The binder covers a patch of a Streptomyces roadblock/LC7 domain-containing protein where a helix runs beside the exposed edge of a β-strand, with a short acidic loop joining them. It is a 65-residue minibinder that lays its first strand along that edge and its own helix against the target's. The structures are computed, and every effect on binding comes from calculation rather than experiment.

Target sequence: MTNPEIQTILDRRVQEIAHVAGAVVVSEDGIFQYMSGWPETSSNDPTKDPAQMRRAHGEHRAALATGLNSLTQQVAATDGDDAERVIVEMKRGWCVTSRSGKRSIIALYAAKDAALGQLGYELTLLADQLGPLLDVERREVRAPGHAS

Starting binder: MIRIIIFGKKFPGYKQIDIDSDKLSVYRSDDGDDPLNFDPDMKYIKELYLALKNPDKPPEEYLKN

Computed backbone of the complex, before any changes:
């Protein structure tokens, strides 16, 4: 279901960009596609699966990115514009988002001490790198594959 | 308070959204405090605000202290 080339690029960039805690890739309609960063969640609760807890965390982060994109596009639309980049100042850090490809959004979550200029620049490069791959992935998933 | 800065694709400058509890204000970079004509669904805004206050919350809720 996921493209390992996209996952590898995302993992590498999240590790390379200073002060980034994690990242998610989400479609404009809110479908969680990829995550990277944040340590594996562990629990002594035997009813909790660590992998399922990590996925729930990624889905939560993706939902935040989706909600931010929806709100910010509505605000940009008041002047007939589109939101290109978004920076969110939160109590404990930053979330920066950018469109990638035709229908995807990349969100980086960073520690409070991150350099915003560098964070924004690196996000732009990442969005440009992943965009073509994300657009191709959607076409390949949609193709039926019954040449028989 | 949650502050959101929006850089548009077509026009220079930025827009700013300030969210504090249930209050939402929207500004343009050159307009000071003048609000834009923007009428959002406030239930949605409140849900977003609460989520942004605790962005890593579901996995870390058990670490309350």
């Amino acid at each position: 279901m996921t493209n390992p080339e996209i996952q590898t690029i995302l993992d590498r960039r999240v590790q390379e960009i200073a002060h980034v805690a994690g990242a998610v890739v989400v479609s404009e309609d809110g479908i969680f596609q990829y995550m990277s960063g944040w340590p594996e969640t562990s629990s002594n609760d035997p009813t909790k699966d660590p992998a399922q807890m990590r996925r729930a965390h990624g889905e939560h982060r993706a939902a935040l990115a989706t909600g931010l994109n929806s709100l910010t596009q509505q605000v940009a639309a008041t002047d007939g514009d589109d939101a290109e980049r978004v920076i969110v100042e939160m109590k404990r850090g930053w979330c920066v988002t950018s469109r990638s490809g035709k229908r995807s959004i990349i969100a980086l979550y960073a520690a409070k001490d991150a350099a915003l200029g560098q964070l924004g620049y690196e996000l732009t490069l990442l969005a440009d790198q992943l965009g073509p791959l994300l657009d191709v992935e959607r076409r390949e998933v949609r193709a039926p594959g019954h040449a028989s | 308070m949650i502050r959101i800065i929006i850089f548009g694709k077509k026009f220079p400058g930025y827009k700013q959204i300030d969210i504090d509890s249930d209050k939402l204000s929207v500004y343009r970079s050159d307009d000071g405090d003048d609000p834009l004509n923007f009428d959002p669904d406030m239930k949605y805004i409140k849900e977003l605000y609460l989520a942004l206050k605790n962005p890593d919350k579901p996995p870390e809720e058990y670490l309350k202290n």

Each step makes one or more swaps in the binder and is compared with the running best, initially the starting design.

## Step 1: A51E

Q: What does A51E do in the binder's helix?

A: It is predicted to be harmless, and is not kept. Alanine touches the target's L64; glutamate holds that contact and also reaches H60, so there seems to be room for a longer side chain.

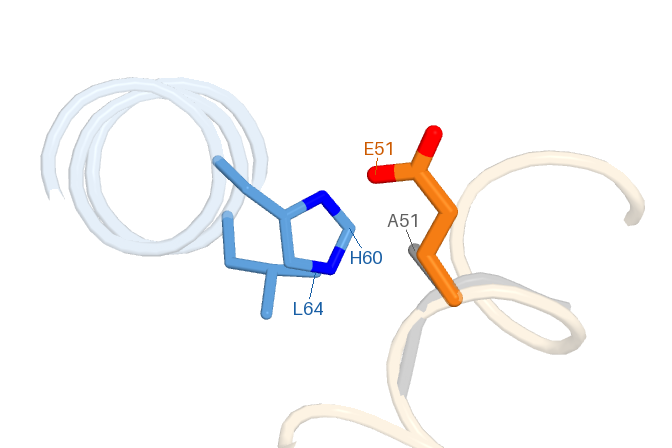
A51E near the target's H60 and L64, with the old side chain gray, the new one orange and target residues blue. These views use one predicted model apiece and draw its polar contacts as dashes; the text counts only contacts that most of the models share.

## Step 2: K15E, I17N, R28Y, L48F

Q: How do K15E, I17N, R28Y and L48F fare together?

A: Predicted affinity falls steeply, and the model cannot place the binder reliably. K15 and R28 originally form salt bridges with the target's D79, while I17 and L48 cover its L71. Putting an acid near D79 and disturbing that hydrophobic cover could both contribute.

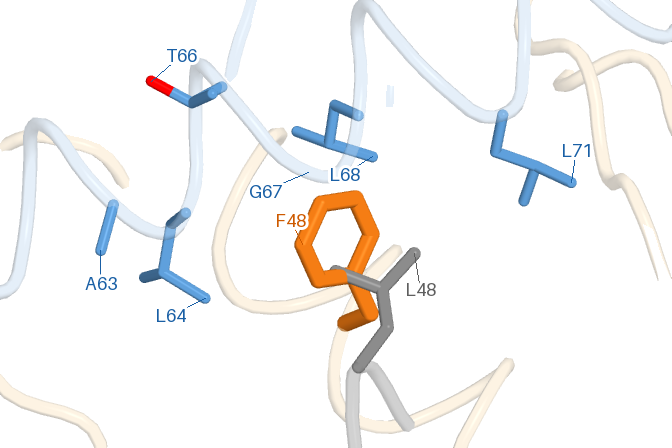
L48F, laid onto the earlier pose, near the target's L64, G67, L68 and L71.

## Step 3: K9A

Q: What happens with K9A, in the loop after the first strand?

A: Predicted affinity holds level, so the running best stands. This residue hydrogen-bonds to the target's D81 and D82 through its backbone, which alanine does too. The positive charge appears dispensable despite the acidic neighbors.

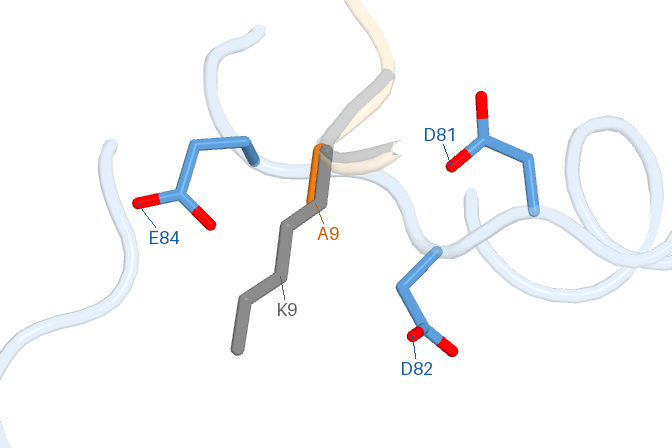
K9A beside the target's D81, D82 and E84.

## Step 4: I17W, I19M, L52M, D56Q

Q: What comes of I17W, I19M, L52M and D56Q?

A: The set is predicted to be harmful. The binder shifts, and position 52 leaves the target's L64, L68 and M90 for R85, I87 and G120. W17 keeps the target's V75 but loses L71. These swaps may fit the hydrophobic face poorly, though none is isolated.

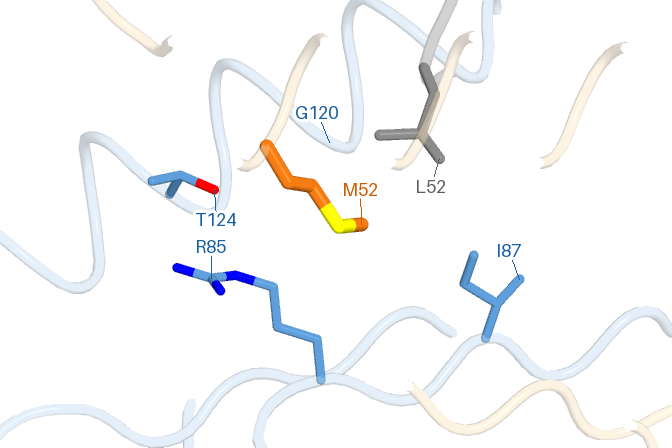
L52M, with the old binder laid onto the new pose, near the target's R85, I87 and G120.

## Step 5: E47F

Q: How does the binder's helix take E47F?

A: The swap is predicted to be helpful and joins the running best. Neither glutamate nor phenylalanine touches the target consistently here, so the contacts do not explain the gain.

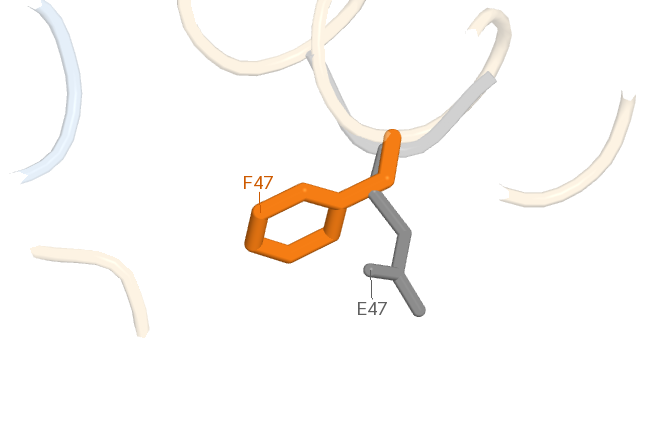
E47F, with no target residue close enough to be drawn.

## Step 6: K10N, S21D, Y44D

Q: What follows from K10N, S21D and Y44D?

A: They are predicted to be harmless and are left behind. N10 gives up a hydrogen bond to the target's G80 backbone but adds one to D81. D44 loses tyrosine's bond to the target's G67 backbone, which therefore seems unnecessary. Position 21 stays off the interface.

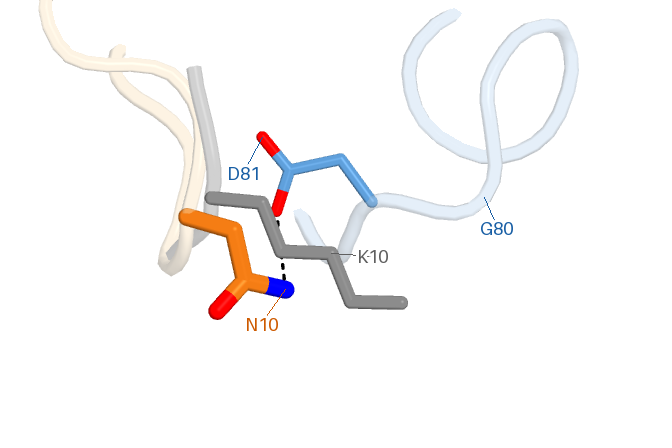
K10N next to the target's G80 and D81.

## Step 7: K10V, L36I, L48E, P55M

Q: Where do K10V, L36I, L48E and P55M lead?

A: To a large fall in predicted affinity, with no dependable binding pose. L48E puts a charge where leucine meets the target's G67 and L71, a plausible cost because burying an acid strips away its water. P55M also replaces a rigid residue resting against the target's M90, so the cause remains open.

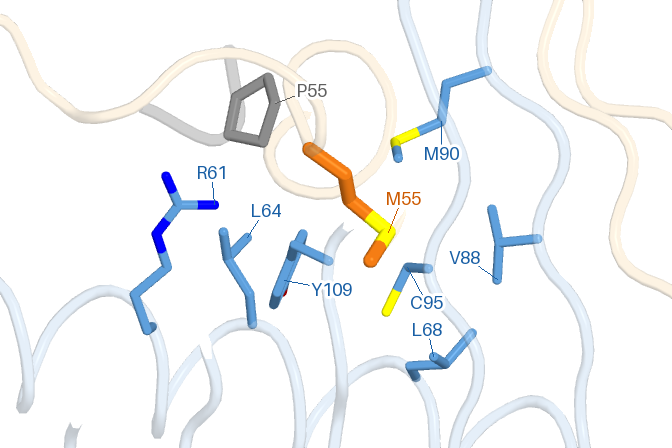
P55M near the target's R61, L64, L68 and M90.

## Step 8: K15Y, D39K, Y44L, P58L

Q: What is the effect of K15Y, D39K, Y44L and P58L?

A: Predicted affinity rises, and all four enter the running best. Y15 trades lysine's salt bridge for hydrogen bonds to the target's D79 and D81, while lying against V75 and A76. A ring tipped with a hydroxyl suits this border between hydrophobic helix and acidic loop.

L44 settles against the target's G67 and L71, L58 reaches A56, H57 and H60, and the binder's F47 now meets A63 and L64. K39 makes no lasting contact. The gain belongs to the set.

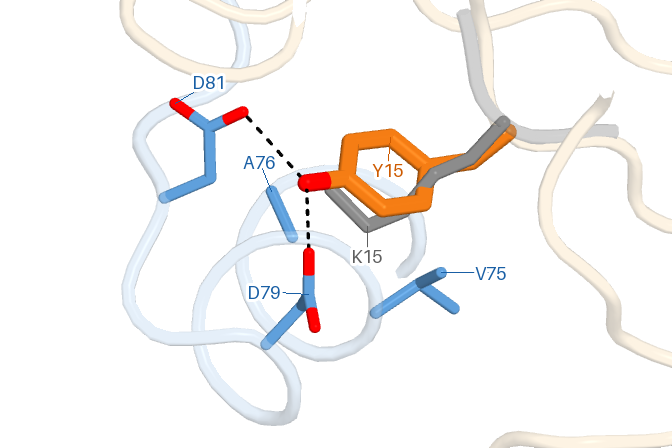
K15Y among the target's V75, A76, D79 and D81.

## Step 9: R3H, I45L, L52S, N65L

Q: How does the design respond to R3H, I45L, L52S and N65L?

A: The combination is predicted to be very harmful. Small, polar S52 keeps the target's M90 but loses L64 and V88, probably leaving a hydrophobic gap. H3 loses the salt bridge to the target's E89, another possible cost. L45 still touches its L71, and position 65 stays clear.

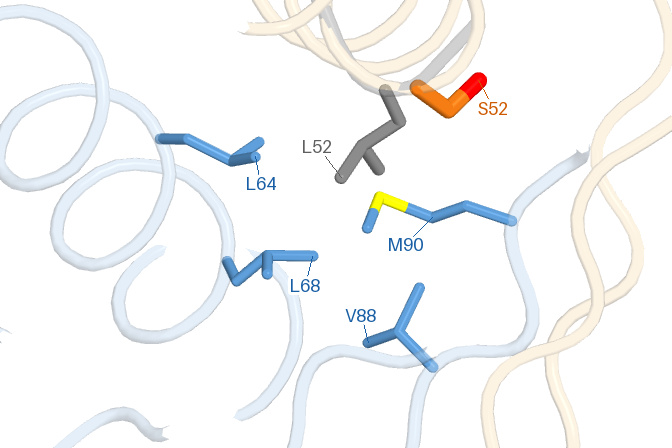
L52S facing the target's L64, L68, V88 and M90.

## Step 10: K10R, L44F, L52K, Y62E

Q: What about K10R, L44F, L52K and Y62E?

A: Predicted affinity falls. R10 reproduces lysine's contacts, but K52 loses the target's L64, V88 and M90, and E62 loses A56. The binder shifts, F44 moves toward the target's V75, and binder residues I17, F38 and I45 come off L71. A charge at the hydrophobic position 52 is a likely contributor.

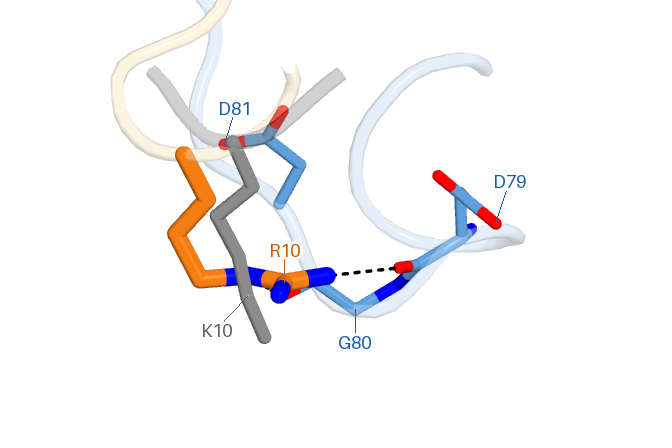
K10R by the target's D79, G80 and D81.

## Step 11: G8A, I19L, D34K

Q: What do G8A, I19L and D34K bring?

A: They are predicted to be helpful, and the running best takes all three. G8 only grazes the target's loop, whereas A8 rests against D81. Alanine also restricts the backbone, which may steady the end of the strand. L19 and K34 have no consistent target contact, but indirect effects from them cannot be excluded.

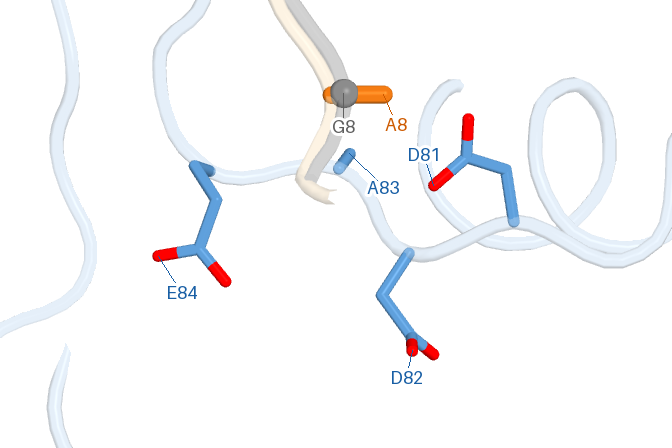
G8A alongside the target's D81, D82, A83 and E84.

## Step 12: D31E, A51G, K64N

Q: How do D31E, A51G and K64N play out?

A: Predicted affinity is about unchanged, and none is kept. Binder positions 31 and 64 lie off the interface. G51 largely lets go of the target's L64, but the binder's L48 picks it up, perhaps compensating.

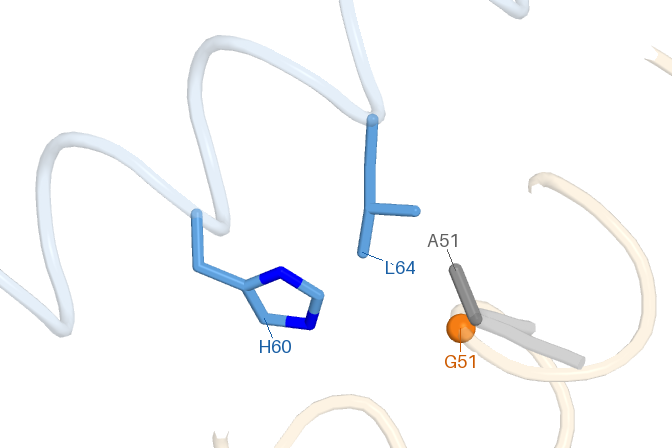
A51G near the target's H60 and L64.

## Step 13: R3E, I6L, K9Q, L48A

Q: What results from R3E, I6L, K9Q and L48A?

A: This set is predicted to be harmful. L6 preserves contact with the target's T72, V75 and A83, Q9 adds a hydrogen bond to E84, and position 3 remains peripheral. The clearest loss is at 48: leucine spans the target's G67, L68 and L71, while alanine hardly reaches L71. The binder's I17 and F38 lose L71 too, suggesting a loosened hydrophobic cluster.

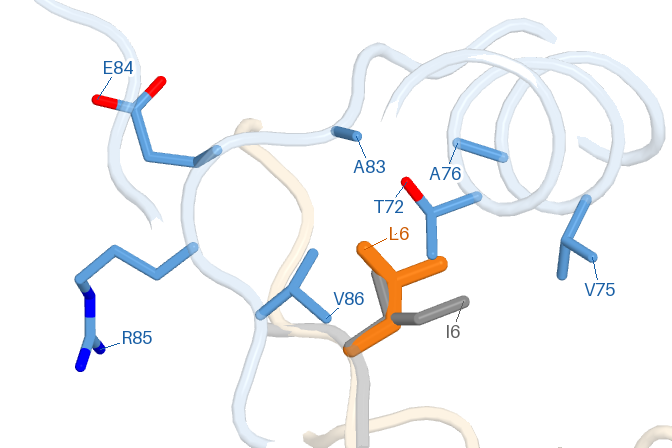
I6L near the target's T72, V75 and A83.

## Step 14: F11L, I17L, A51G

Q: What happens when F11L, I17L and A51G are combined?

A: They are predicted to be harmless, leaving the running best as it is. L17 covers the target's L71 and V75 as isoleucine does, so a similarly sized hydrophobic residue seems sufficient. L11 retains the backbone bond to the target's D81, and G51 again only brushes L64.

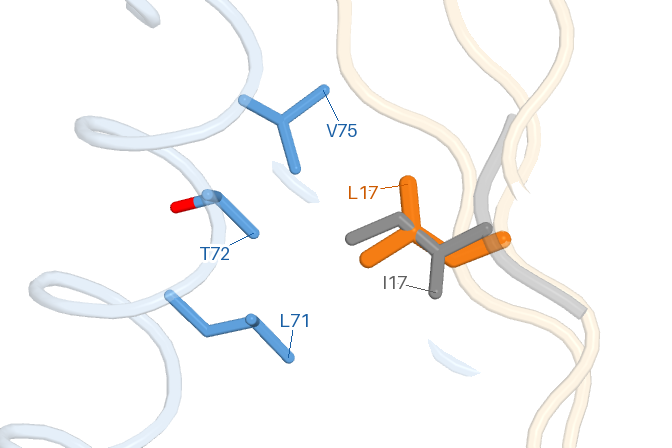
I17L against the target's L71, T72 and V75.

## Step 15: Y15F, F47L, P59A

Q: How does the binder fare with Y15F, F47L and P59A?

A: Predicted affinity falls. Lacking a hydroxyl, F15 loses the hydrogen bonds to the target's D79 and D81. L47 loses the target's A63 and L64, and the binder's L44 comes away from G67 and L71. A59 still meets the target's H60. Either aromatic swap, or both, could be responsible.

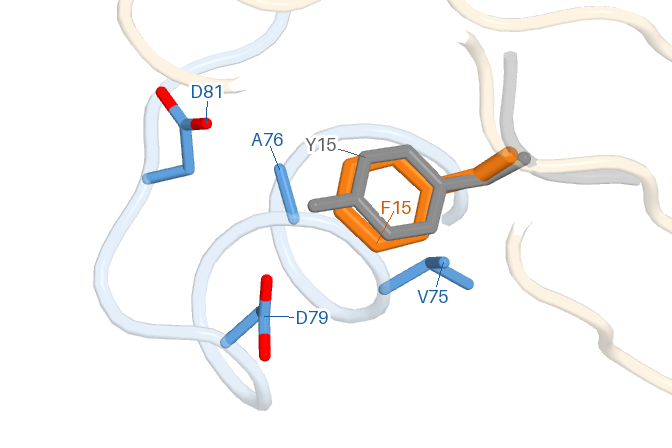
Y15F among the target's V75, A76, D79 and D81.

## Step 16: F11L

Q: What does F11L do alone?

A: It leaves predicted affinity level and is not adopted. The hydrogen bond to the target's D81 comes from the backbone, so the ring appears to add little.

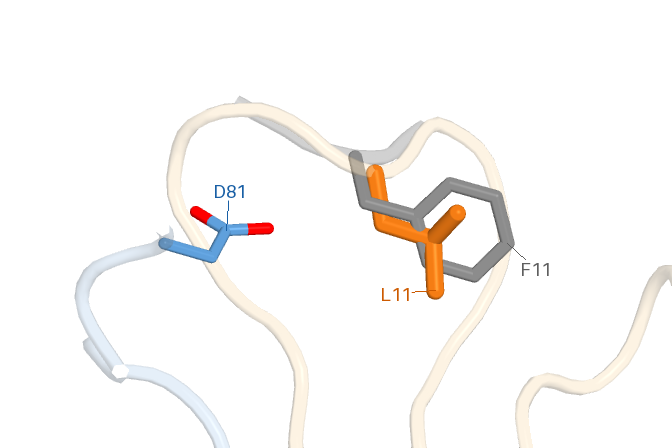
F11L beside the target's D81.

## Step 17: A51G

Q: And A51G by itself?

A: This swap is predicted to be harmless, and is not carried forward. The binder's G51 and L52 slip off the target's L64 while L48 moves onto it. With glutamate also tolerated earlier, position 51 looks permissive.

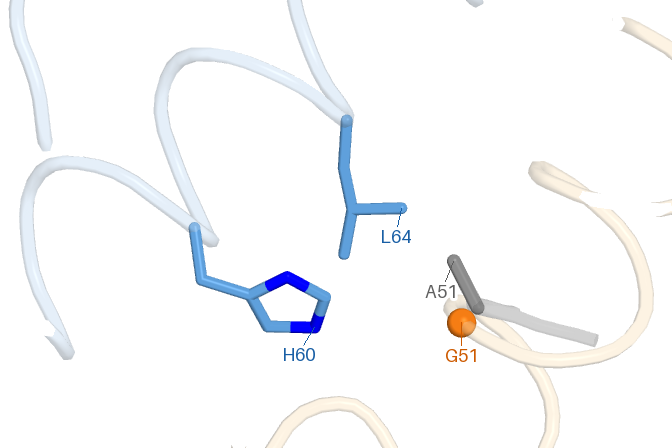
A51G by the target's H60 and L64.

## Step 18: F11L, S25K, M42P

Q: What comes of F11L, S25K and M42P?

A: Predicted affinity stays about the same, so the running best remains. L11 keeps its backbone bond to the target's D81, and positions 25 and 42 stay off the interface. The binder's K9 gains a salt bridge to the target's D82 without evident benefit.

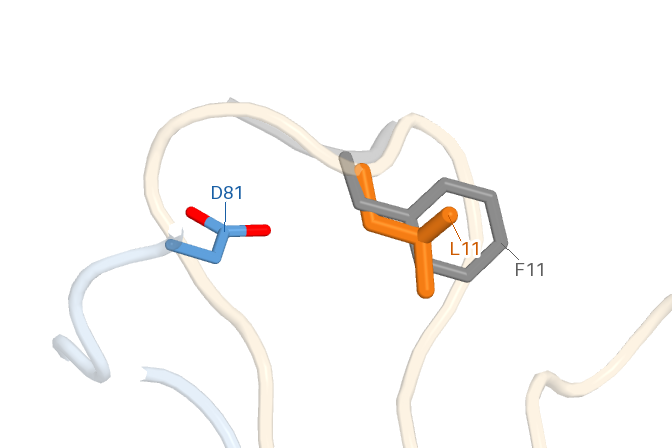
F11L next to the target's D81.

## Step 19: I4R, P55L, P59A, Y62F

Q: What is the effect of I4R, P55L, P59A and Y62F?

A: Predicted affinity falls sharply. R4 loses isoleucine's hold on the target's L68 and V88, and the strand pairing slips: the target's I87 now bonds to binder residue 6 instead of 5. L55 loses a backbone bond to the target's R61, A59 leaves H60, and F62 meets H57. Arginine on the strand's hydrophobic side plausibly drives the shift, but it is not tested alone.

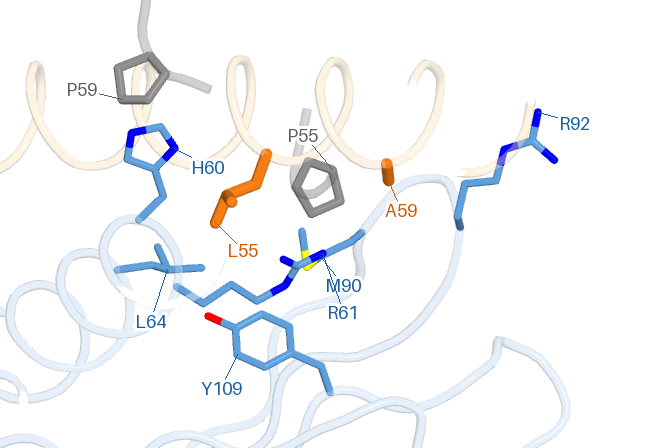
P55L and P59A near the target's H60, R61, M90 and R92.

## The overall best

The best design comes from step 11 and carries G8A, K15Y, I19L, D34K, D39K, Y44L, E47F and P58L. Its predicted affinity is far above the start's, and its interface is modelled with confidence.

Final binder: MIRIIIFAKKFPGYYQIDLDSDKLSVYRSDDGDKPLNFKPDMKLIKFLYLALKNPDKLPEEYLKN

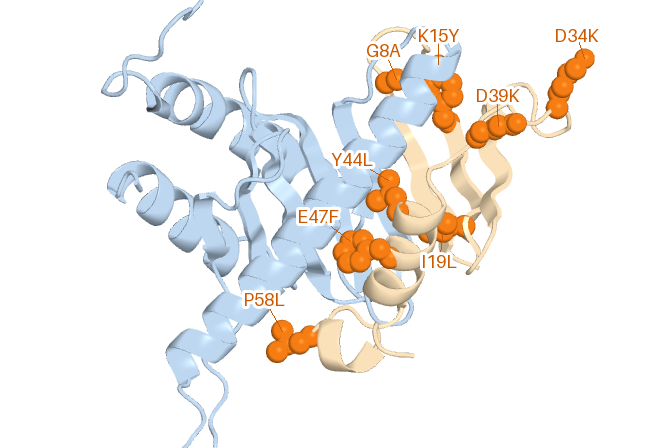
The final complex, with the target pale blue, the binder pale orange and side chains that differ from the start as orange spheres.

## What this target wants

The predictions favor a strand paired in register with the target's edge: binder I5 bonds to the target's I87, and F7 to E84 and R85. Hydrophobic side chains at binder positions 4 and 6 fill the space toward the target's helix.

Along that helix, they favor nonpolar cover. Binder L48 and L52 together span the target's L64, L68, L71, V88 and M90, and every set replacing either leucine lowers predicted affinity, though other swaps always come along. Binder I17, F38, L44 and I45 surround the target's L71. Phenylalanine at 47 is the only gain traced to a single swap.

At the acidic loop, the favored design offers hydrogen-bond donors: the Y15 hydroxyl, the backbone of residues 9 to 11, and R28 in a salt bridge with the target's D79. The side chains at binder positions 9, 11 and 51 tolerate the changes tried alone.

The predictions argue against charges at binder positions 4, 48 and 52, and against shrinking either central leucine. More tentatively, they favor keeping P55 and the hydroxyl of Y15.